# Shaping a minibinder to a Flavobacterium histone-like protein

The binder covers one face of a putative histone-like DNA-binding protein from Flavobacterium. A long target helix runs through this surface, forming a hydrophobic patch with a second helix, their connecting loop and a nearby strand. Polar and charged side chains line the rim. The 77-residue binder meets this surface mainly through its first and third helices.

Target sequence: MIQSKIYRVKQITLLNHFIMKYKLILKKNPQDASAPEKYYATAIADGEVDFESLSEQIAYKTTLTESDCYAVLLSLERNILKQLQQGKIVRVGRLGSFNITLKSKGRLTEAEFSVNDIEKGRVRFRPGKKLNKMTQELNYRRIM

Starting binder: NDDDDDDDARAMTEIAIGTFELFDRIQAGEPDVPATRRYLEASLAYVARSKSPERDAYRRFIQAALRMLDEYERRNQ

This is the structural model for those sequences.
């Protein structure tokens, strides 16, 4: 009996470490002002992790130095940007892929179109299988 | 020599991403040992010829993955 209680308390504590926190926000329907407002969940971030912190975590698990991990991460960042600038689709393992799309004005004829009608590039990220599976298995906790 | 730089950037990106993924699979106890070793050895061969200023960090990075693979094999004989 006592061991059973201790086990349940530990399980509850561990669940709190892997929970997506959220709060409720009341929103109007932008397409129908007469429709009632509704509550929607909004995620609350639990801090930020940067390359320095990632390098520490990776180095702790391996025999790598933090500086070698950081150098590889910086190189990866620069090389991804270079590849995207060339119009490549960049696949980042099982996390997903990046590519550039264009926002452009439309013209009735090909002759009317000029490069100035291209307004900007946009970054598109397409989540991969592993990332999509993770988002389907989240546990949630409301924060007041 | 912009084309050589662009080819190197692509290869180093693929190597970094692939090696991080292989770290993950080895730690999960799910490596395809022959395929993983072949990939890491091919990656080392490429990095040895790269002119990237980070090539030594990449070399040590890949060598760490090989050491983890060797340890996995010893534990699972």
């Amino acid at each position: 009996m006592i061991q059973s209680k201790i086990y349940r308390v530990k399980q509850i504590t561990l669940l709190n470490h892997f929970i997506m926190k959220y709060k409720l926000i009341l929103k109007k329907n932008p397409q129908d002002a007469s429709a009632p407002e509704k509550y929607y969940a909004t995620a609350i971030a639990d801090g930020e992790v940067d390359f320095e912190s990632l390098s520490e975590q990776i180095a702790y698990k391996t025999t790598l130095t933090e500086s070698d991990c950081y150098a590889v991460l910086l190189s990866l960042e620069r090389n991804i940007l270079k590849q995207l600038q060339q119009g490549k689709i960049v696949r980042v393992g099982r996390l997903g892929s990046f590519n550039i799309t264009l926002k452009s004005k439309g013209r009735l004829t090909e002759a009317e179109f000029s490069v100035n009608d291209i307004e900007k590039g946009r970054v598109r990220f397409r989540p991969g299988k592993k990332l999509n599976k993770m988002t389907q298995e989240l546990n949630y906790r409301r924060i007041m | 020599n912009d084309d050589d730089d662009d080819d190197d950037a692509r290869a180093m990106t693929e190597i970094a991403i692939g090696t991080f993924e292989l770290f993950d699979r080895i730690q999960a106890g799910e490596p395809d040992v022959p395929a993983t070793r072949r990939y890491l050895e091919a990656s080392l061969a490429y990095v040895a010829r790269s002119k990237s200023p980070e090539r030594d960090a990449y070399r040590r990075f890949i060598q760490a993955a090989l050491r983890m693979l060797d340890e996995y094999e010893r534990r699972n004989q």

All structures and binding outcomes here come from computation, and none has been measured. Each mutant is made from, and compared with, the working design, meaning the best so far.

## 1. Positions 5, 16, 17 and 54

The binder receives glutamate in place of Asp5, serine in place of Ala16, tyrosine in place of Ile17 and arginine in place of Glu54. Predicted affinity falls sharply, and the starting design stays. In the first helix, Ala16 and Ile17 originally cover target Leu76, while loop residue Glu54 forms a salt bridge with target Arg78. Added polarity, crowding or charge repulsion could each be responsible, but the mutant has no reliable modelled pose to inspect.

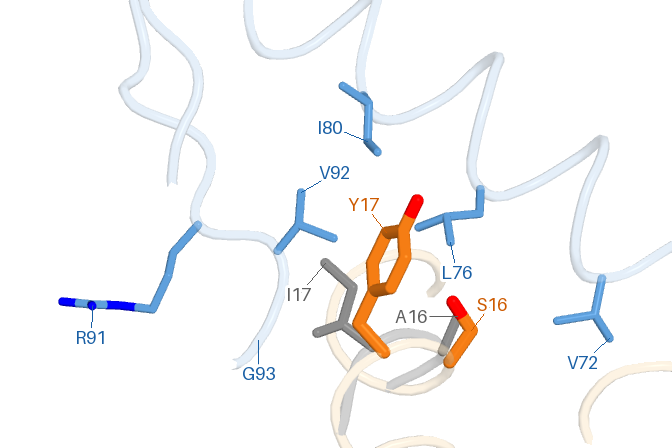
Tyr17 and Ser16 overlaid on the earlier pose near target Leu76 and Val92, with old side chains gray, new ones orange and target residues blue. Throughout, dashed lines are the polar contacts of just the one model drawn; the discussion ignores those that don't recur across predictions.

## 2. Positions 57 and 58

Methionine in place of Ala57 and histidine in place of Tyr58, both in the third helix, are expected to reduce affinity greatly and are dropped. Ala57 normally sits against target Asp68, while Tyr58 touches target Val72 and hydrogen-bonds to Ser75. The new contacts are uncertain, but methionine may crowd its site, and histidine may fall short of the serine.

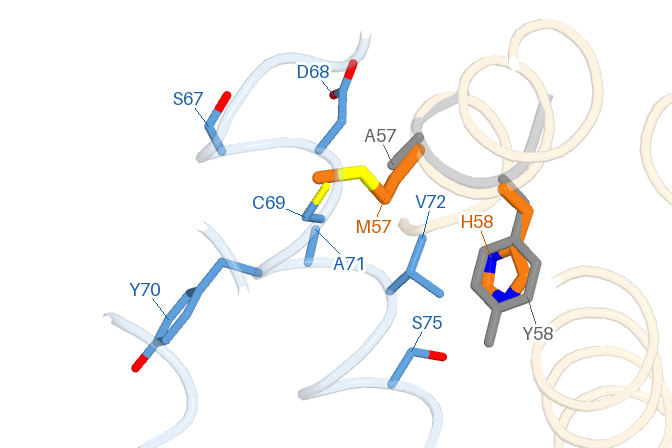
His58 and Met57 overlaid on the earlier pose beside target Asp68, Val72 and Ser75.

## 3. Position 58

On its own, methionine in place of Tyr58 is predicted to be very harmful, so tyrosine remains. No trustworthy complex emerges. Methionine is hydrophobic but has neither a ring to lay against target Val72 nor a hydroxyl for Ser75, suggesting that this site needs more than a greasy side chain.

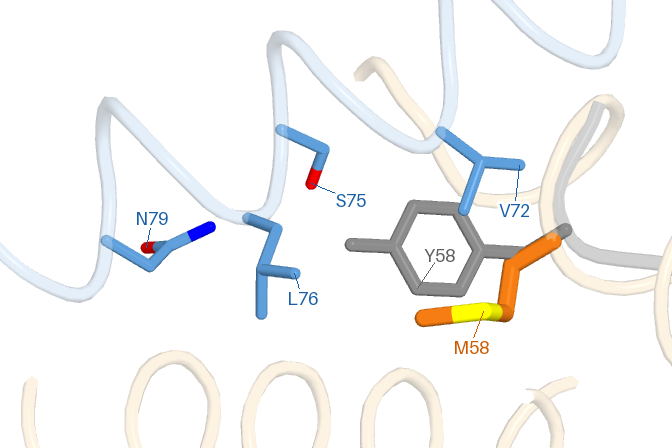
Methionine in place of Tyr58, with target Val72, Ser75 and Leu76.

## 4. Positions 10, 16, 61 and 64

This mutant has leucine in place of Arg10, glutamate in place of Ala16, leucine in place of Phe61 and methionine in place of Ala64. Predicted affinity falls steeply, the pose is unresolved, and nothing is kept. Glutamate would bring charge to target Leu76, and burying an unpaired charge is costly. The third-helix swaps also alter two residues that cover target Leu64, so the cause is ambiguous.

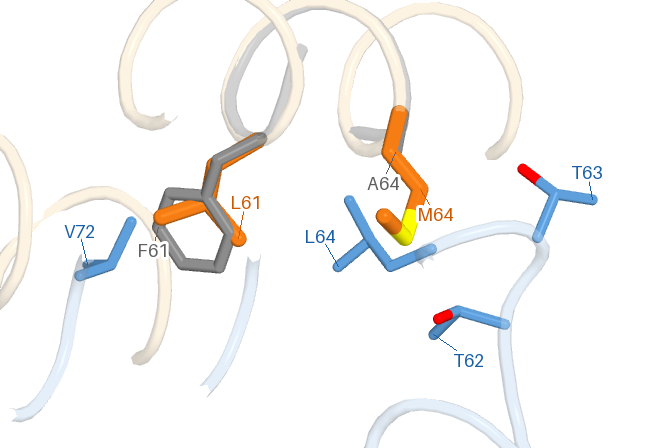
Met64 and Leu61 of the binder overlaid on the earlier pose near target Leu64 and Val72.

## 5. Position 12

Histidine in place of Met12 is predicted to be harmless, but offers no advantage and is not adopted. Either side chain only grazes target Asn79 from the first helix, which may explain the tolerance. Elsewhere, small gains and losses appear to cancel: binder Glu54 gains a hydrogen bond to target Ser75, for example, while binder Ala57 eases away from target Asp68.

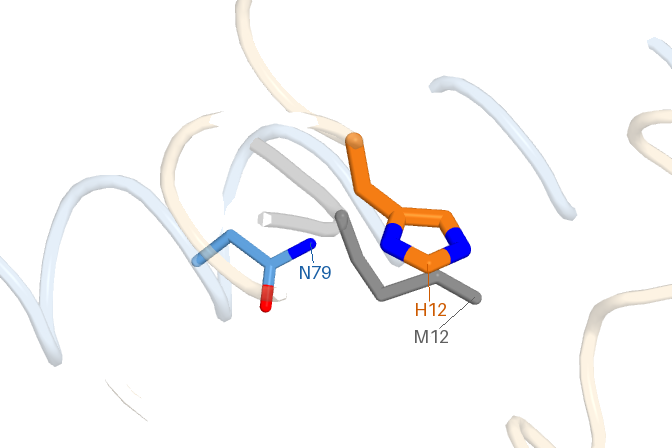
Histidine in place of Met12 beside target Asn79.

## 6. Positions 10, 24, 27 and 61

Threonine in place of Arg10, valine in place of Asp24, lysine in place of Gln27 and leucine in place of Phe61 are together expected to reduce affinity severely. All are discarded. Asp24 and Gln27 hardly reach the target, whereas Arg10 lies against target Gln83 and Phe61 against target Leu64 and Val72. Positions 10 and 61 are therefore the likelier causes, though no dependable pose confirms this.

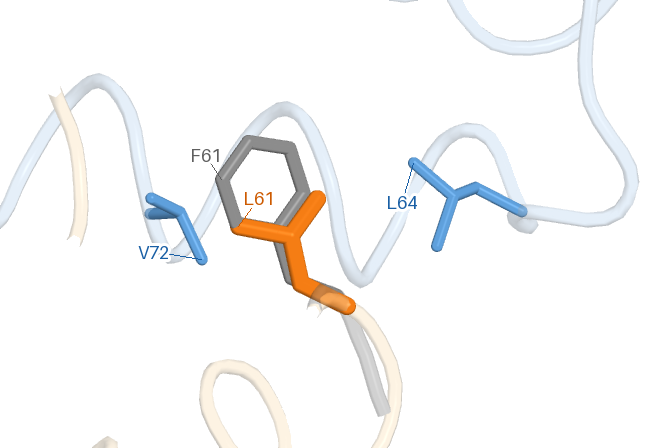
Leucine in place of Phe61, with target Leu64 and Val72.

## 7. Positions 20, 57, 61 and 68

With isoleucine in place of Phe20, asparagine in place of Ala57, tryptophan in place of Phe61 and arginine in place of Met68, predicted affinity plunges, and the working design stands. The two phenylalanines normally converge on target Val72 from different helices, with Phe20 also reaching target Ile58 and Leu73. Shrinking one and enlarging the other may spoil that fit, although the mutant cannot be placed reliably.

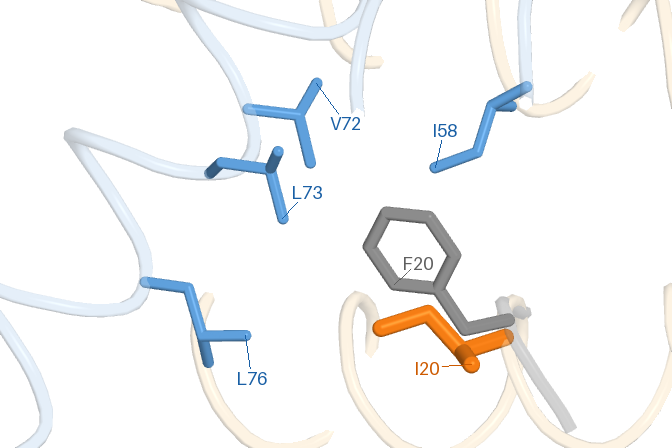
Isoleucine in place of Phe20, overlaid on the earlier pose near target Ile58, Val72 and Leu73.

## 8. Position 54

Tyrosine in place of Glu54 leaves predicted affinity about level and is not carried forward. This loop position gives up its salt bridge with target Arg78, stays against Ser75 and adds contact with Ala71. The ring's packing plausibly compensates, since a salt bridge exposed to water often contributes little.

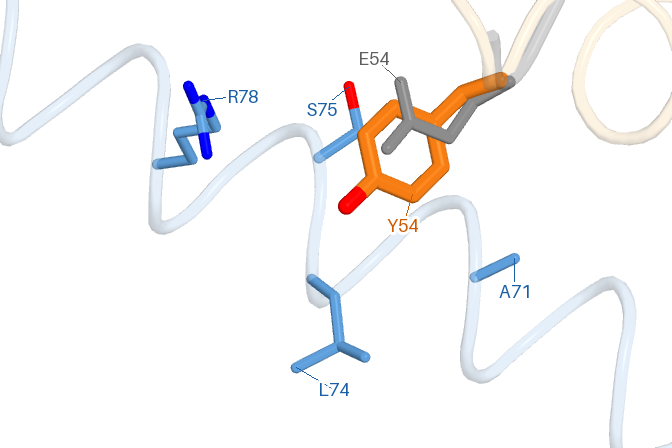
Tyrosine in place of Glu54 near target Ala71, Ser75 and Arg78.

## 9. Position 24

Glutamate in place of Asp24 is predicted to be neutral, so aspartate stays. The longer side chain keeps the negative charge but loses a faint contact with target Lys130, while binder Met68 settles against target Thr62. This first-helix position seems to add little to the interface.

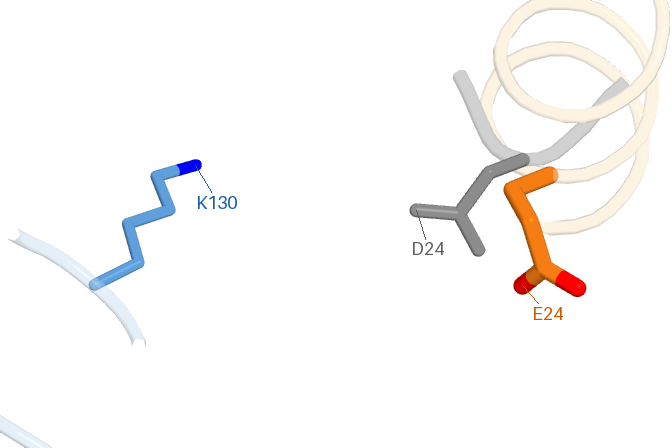
Glutamate in place of Asp24, with target Lys130.

## 10. Position 61

A single swap, glutamine in place of Phe61, brings a large fall in predicted affinity and is rejected. The original ring spans target Leu64 and Val72, and the mutant finds no convincing pose. A polar amide would have to shed water beside side chains that offer no hydrogen bonds in return, which probably explains the loss.

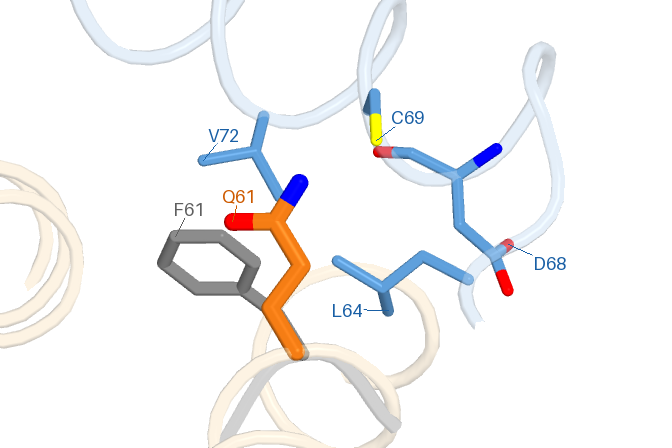
Gln61 overlaid on the earlier pose among target Leu64, Asp68, Cys69 and Val72.

## 11. Positions 10, 24, 61 and 64

Here the binder carries tryptophan in place of Arg10, leucine in place of Asp24, histidine in place of Phe61 and leucine in place of Ala64. The set is predicted to be highly harmful and is left behind. Like glutamine, histidine would bring polarity to target Leu64 and Val72. With the pose in doubt, however, extra bulk at binder positions 10 and 64 cannot be excluded as a cause.

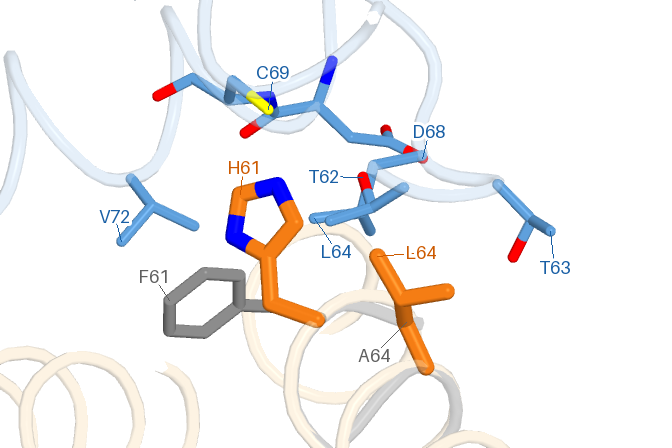
Binder His61 and Leu64 overlaid on the earlier pose near target Thr62, Leu64 and Val72.

## 12. Positions 9 and 13

Serine in place of Ala9 and isoleucine in place of Thr13 are expected to enhance affinity, and this mutant becomes the working design. The residues lie one turn apart on the first helix. Ser9 keeps alanine's contact with target Asn79 and adds hydrogen bonds to Asn79 and Gln83. Where Thr13 rests on target Leu76, Ile13 also reaches Asn79, Ile80 and Gln83. A hydroxyl suits the rim's amides and a larger hydrocarbon suits the patch, so either swap, or both, may account for the gain.

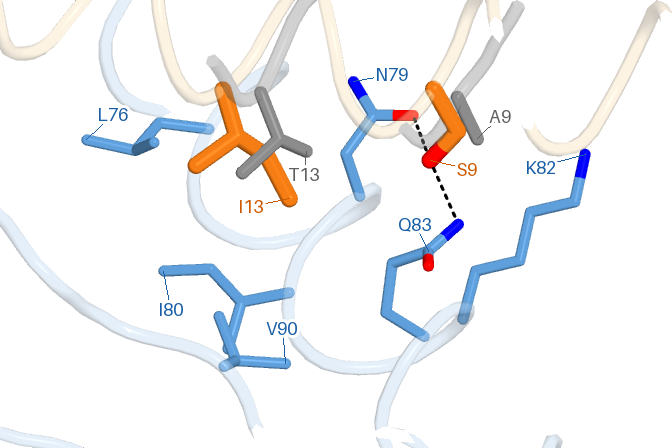
Ile13 and Ser9, replacing threonine and alanine, beside target Leu76, Asn79, Ile80 and Gln83.

## 13. Positions 17 and 64

Predicted affinity hardly moves with leucine in place of Ile17 and tyrosine in place of Ala64, and neither is retained. Leu17 preserves the contacts with target Leu76 and Val92, while Tyr64 extends beyond target Leu64 to Thr62. Binder Glu21 gains a salt bridge with target Arg94. These additions may be offset as binder Phe23 leaves target Thr62 and binder Gln27 loses a hydrogen bond to the backbone of target Lys61.

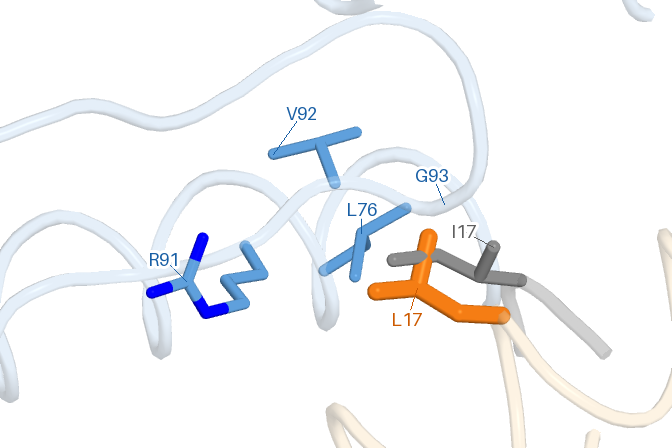
Leucine in place of Ile17 near target Leu76 and Val92.

## 14. Positions 20 and 57

Tyrosine in place of Phe20, with glycine in place of Ala57, is expected to reduce affinity drastically, so both are set aside. Without a credible pose, two explanations remain open. The added hydroxyl could be stranded among target Ile58, Val72 and Leu73. Alternatively, although Ala57 only skims the target, flexible glycine could destabilize the third helix.

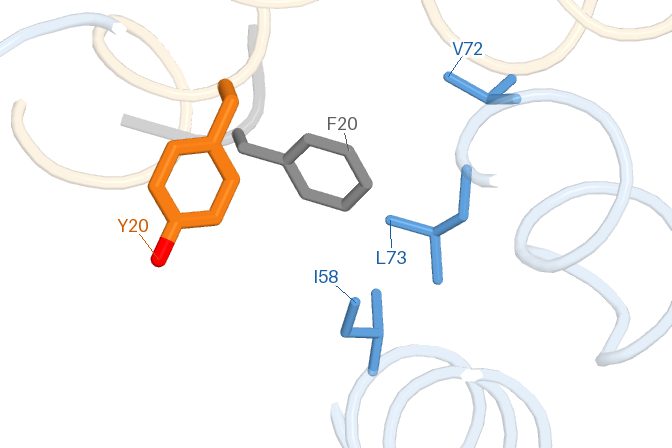
Tyrosine in place of Phe20, with target Ile58, Val72 and Leu73.

## 15. Position 23

Methionine in place of Phe23 is predicted to be harmless, without enough benefit to be adopted. The ring, late in the first helix, leans on target Thr62 and Leu64, whereas methionine merely brushes Thr62. The reduced contact does not explain the unchanged outcome, though this edge of the patch may be forgiving.

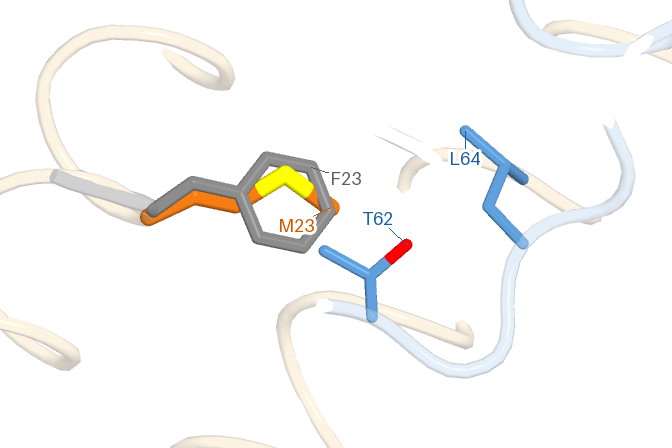
Methionine in place of Phe23 beside target Thr62 and Leu64.

## 16. Position 20

When isoleucine in place of Phe20 is the only swap, predicted affinity falls, and phenylalanine is kept. The ring reaches target Ile58, Val72 and Leu73, but the shorter isoleucine makes no lasting target contact. Binder Arg10 also comes close to the similarly charged target Lys88. Since both side chains at position 20 are hydrophobic, reach and shape probably make the difference.

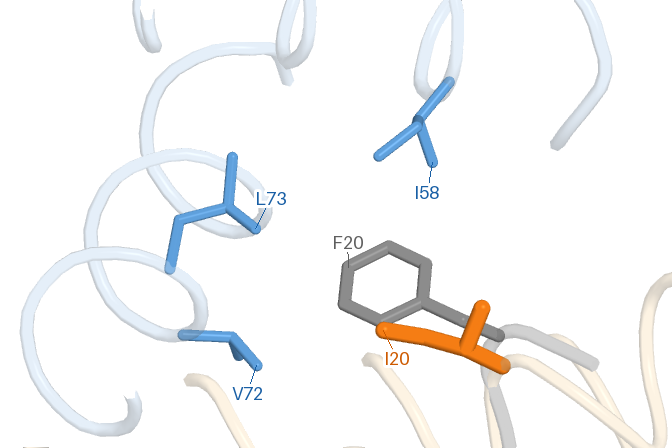
Isoleucine in place of Phe20, with target Ile58, Val72 and Leu73.

## 17. Positions 17, 54, 61 and 68

This mutant combines glutamine in place of Ile17, aspartate in place of Glu54, valine in place of Phe61 and aspartate in place of Met68. Predicted affinity falls far, and the working design is unchanged. The new geometry is uncertain, but Gln17 would put an amide against target Leu76 and Val92, and binder Asp68 a charge against target Thr62. Valine may also be too small to fill the ring's space.

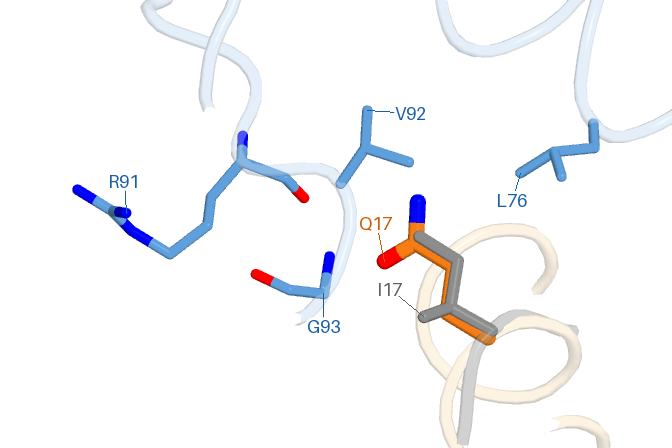
Glutamine in place of Ile17, overlaid on the earlier pose near target Leu76 and Val92.

## 18. Position 61

Isoleucine in place of Phe61 is expected to enhance affinity greatly, and it joins the working design. It keeps the contacts with target Leu64 and Val72 and adds Asp68 and Cys69, perhaps because its compact, branched shape lets the helices nest more closely. The gain comes despite lost contacts elsewhere, including binder Arg67's hydrogen bond to target Thr63, and despite binder Arg10 approaching target Lys88. Leucine and valine appear here only alongside other swaps, so their own merits are unknown.

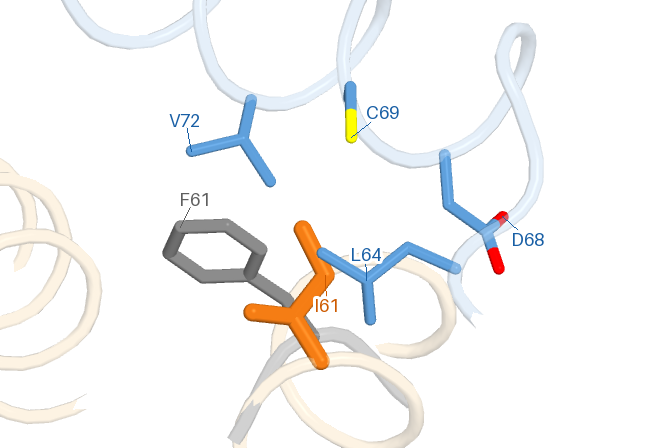
Isoleucine in place of Phe61 among target Leu64, Asp68, Cys69 and Val72.

## 19. Positions 6, 7, 62 and 65

The binder takes asparagine in place of Asp6, glutamate in place of Asp7, and valine in place of both Ile62 and Ala65. Predicted affinity rises, and all four are kept. Asn6 preserves the hydrogen bond to target Gln86, positions 7 and 62 still make no stable target contact, and Val65 just reaches target Leu64. Binder Arg10 moves clear of target Lys88, possibly easing repulsion, while Ile61 loses contact with target Val72. These changes do not clearly explain the gain.

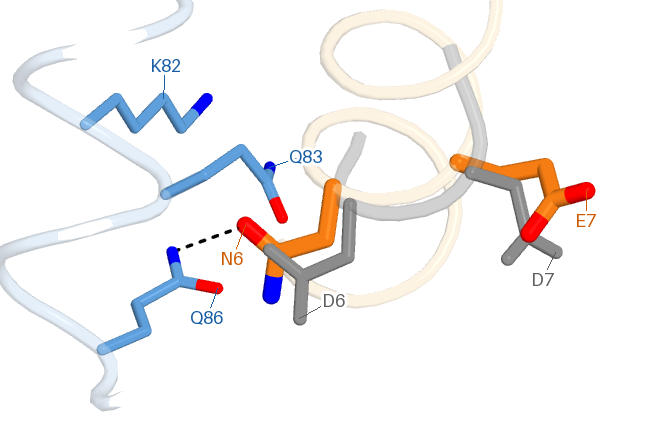
Asn6 and Glu7, each replacing aspartate, with target Lys82, Gln83 and Gln86.

## What the target wants

The best design overall is mutant 19, which carries Asn6, Glu7, Ser9, Ile13, Ile61, Val62 and Val65. Its interface is modelled with confidence, and its predicted affinity is far above that of the starting binder.

Final binder: NDDDDNEDSRAMIEIAIGTFELFDRIQAGEPDVPATRRYLEASLAYVARSKSPERDAYRRIVQAVLRMLDEYERRNQ

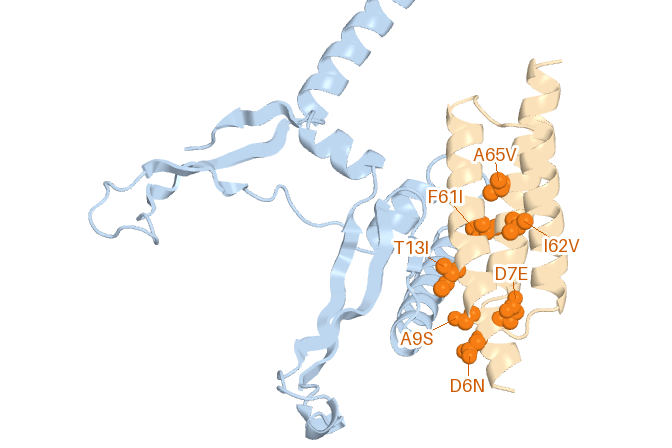
The whole final complex, with the target pale blue, the binder pale orange and side chains that differ from the start as orange spheres.

The predictions favor a hydrophobic center shaped to each site. Binder Ile13, Ala16 and Ile17 surround target Leu76, and leucine also appears acceptable at 17. Position 20 favors phenylalanine's reach toward target Ile58 and Val72, whereas position 61 favors isoleucine beside target Leu64 and Cys69. Tyr58 supplies both a ring for target Val72 and a hydroxyl for Ser75.

At the rim, the favored design pairs Ser9 with target Asn79 and Gln83, Asn6 with target Gln86, and Arg60 with target Asp68. Binder positions 12, 23, 24 and 54 each tolerate the replacement tried alone. The predictions argue most clearly against giving up the ring at 20 or 58 and against a polar side chain at 61. Less certainly, because the evidence comes from combined swaps, they discourage polarity at 16, 17 or 20 and glycine at 57.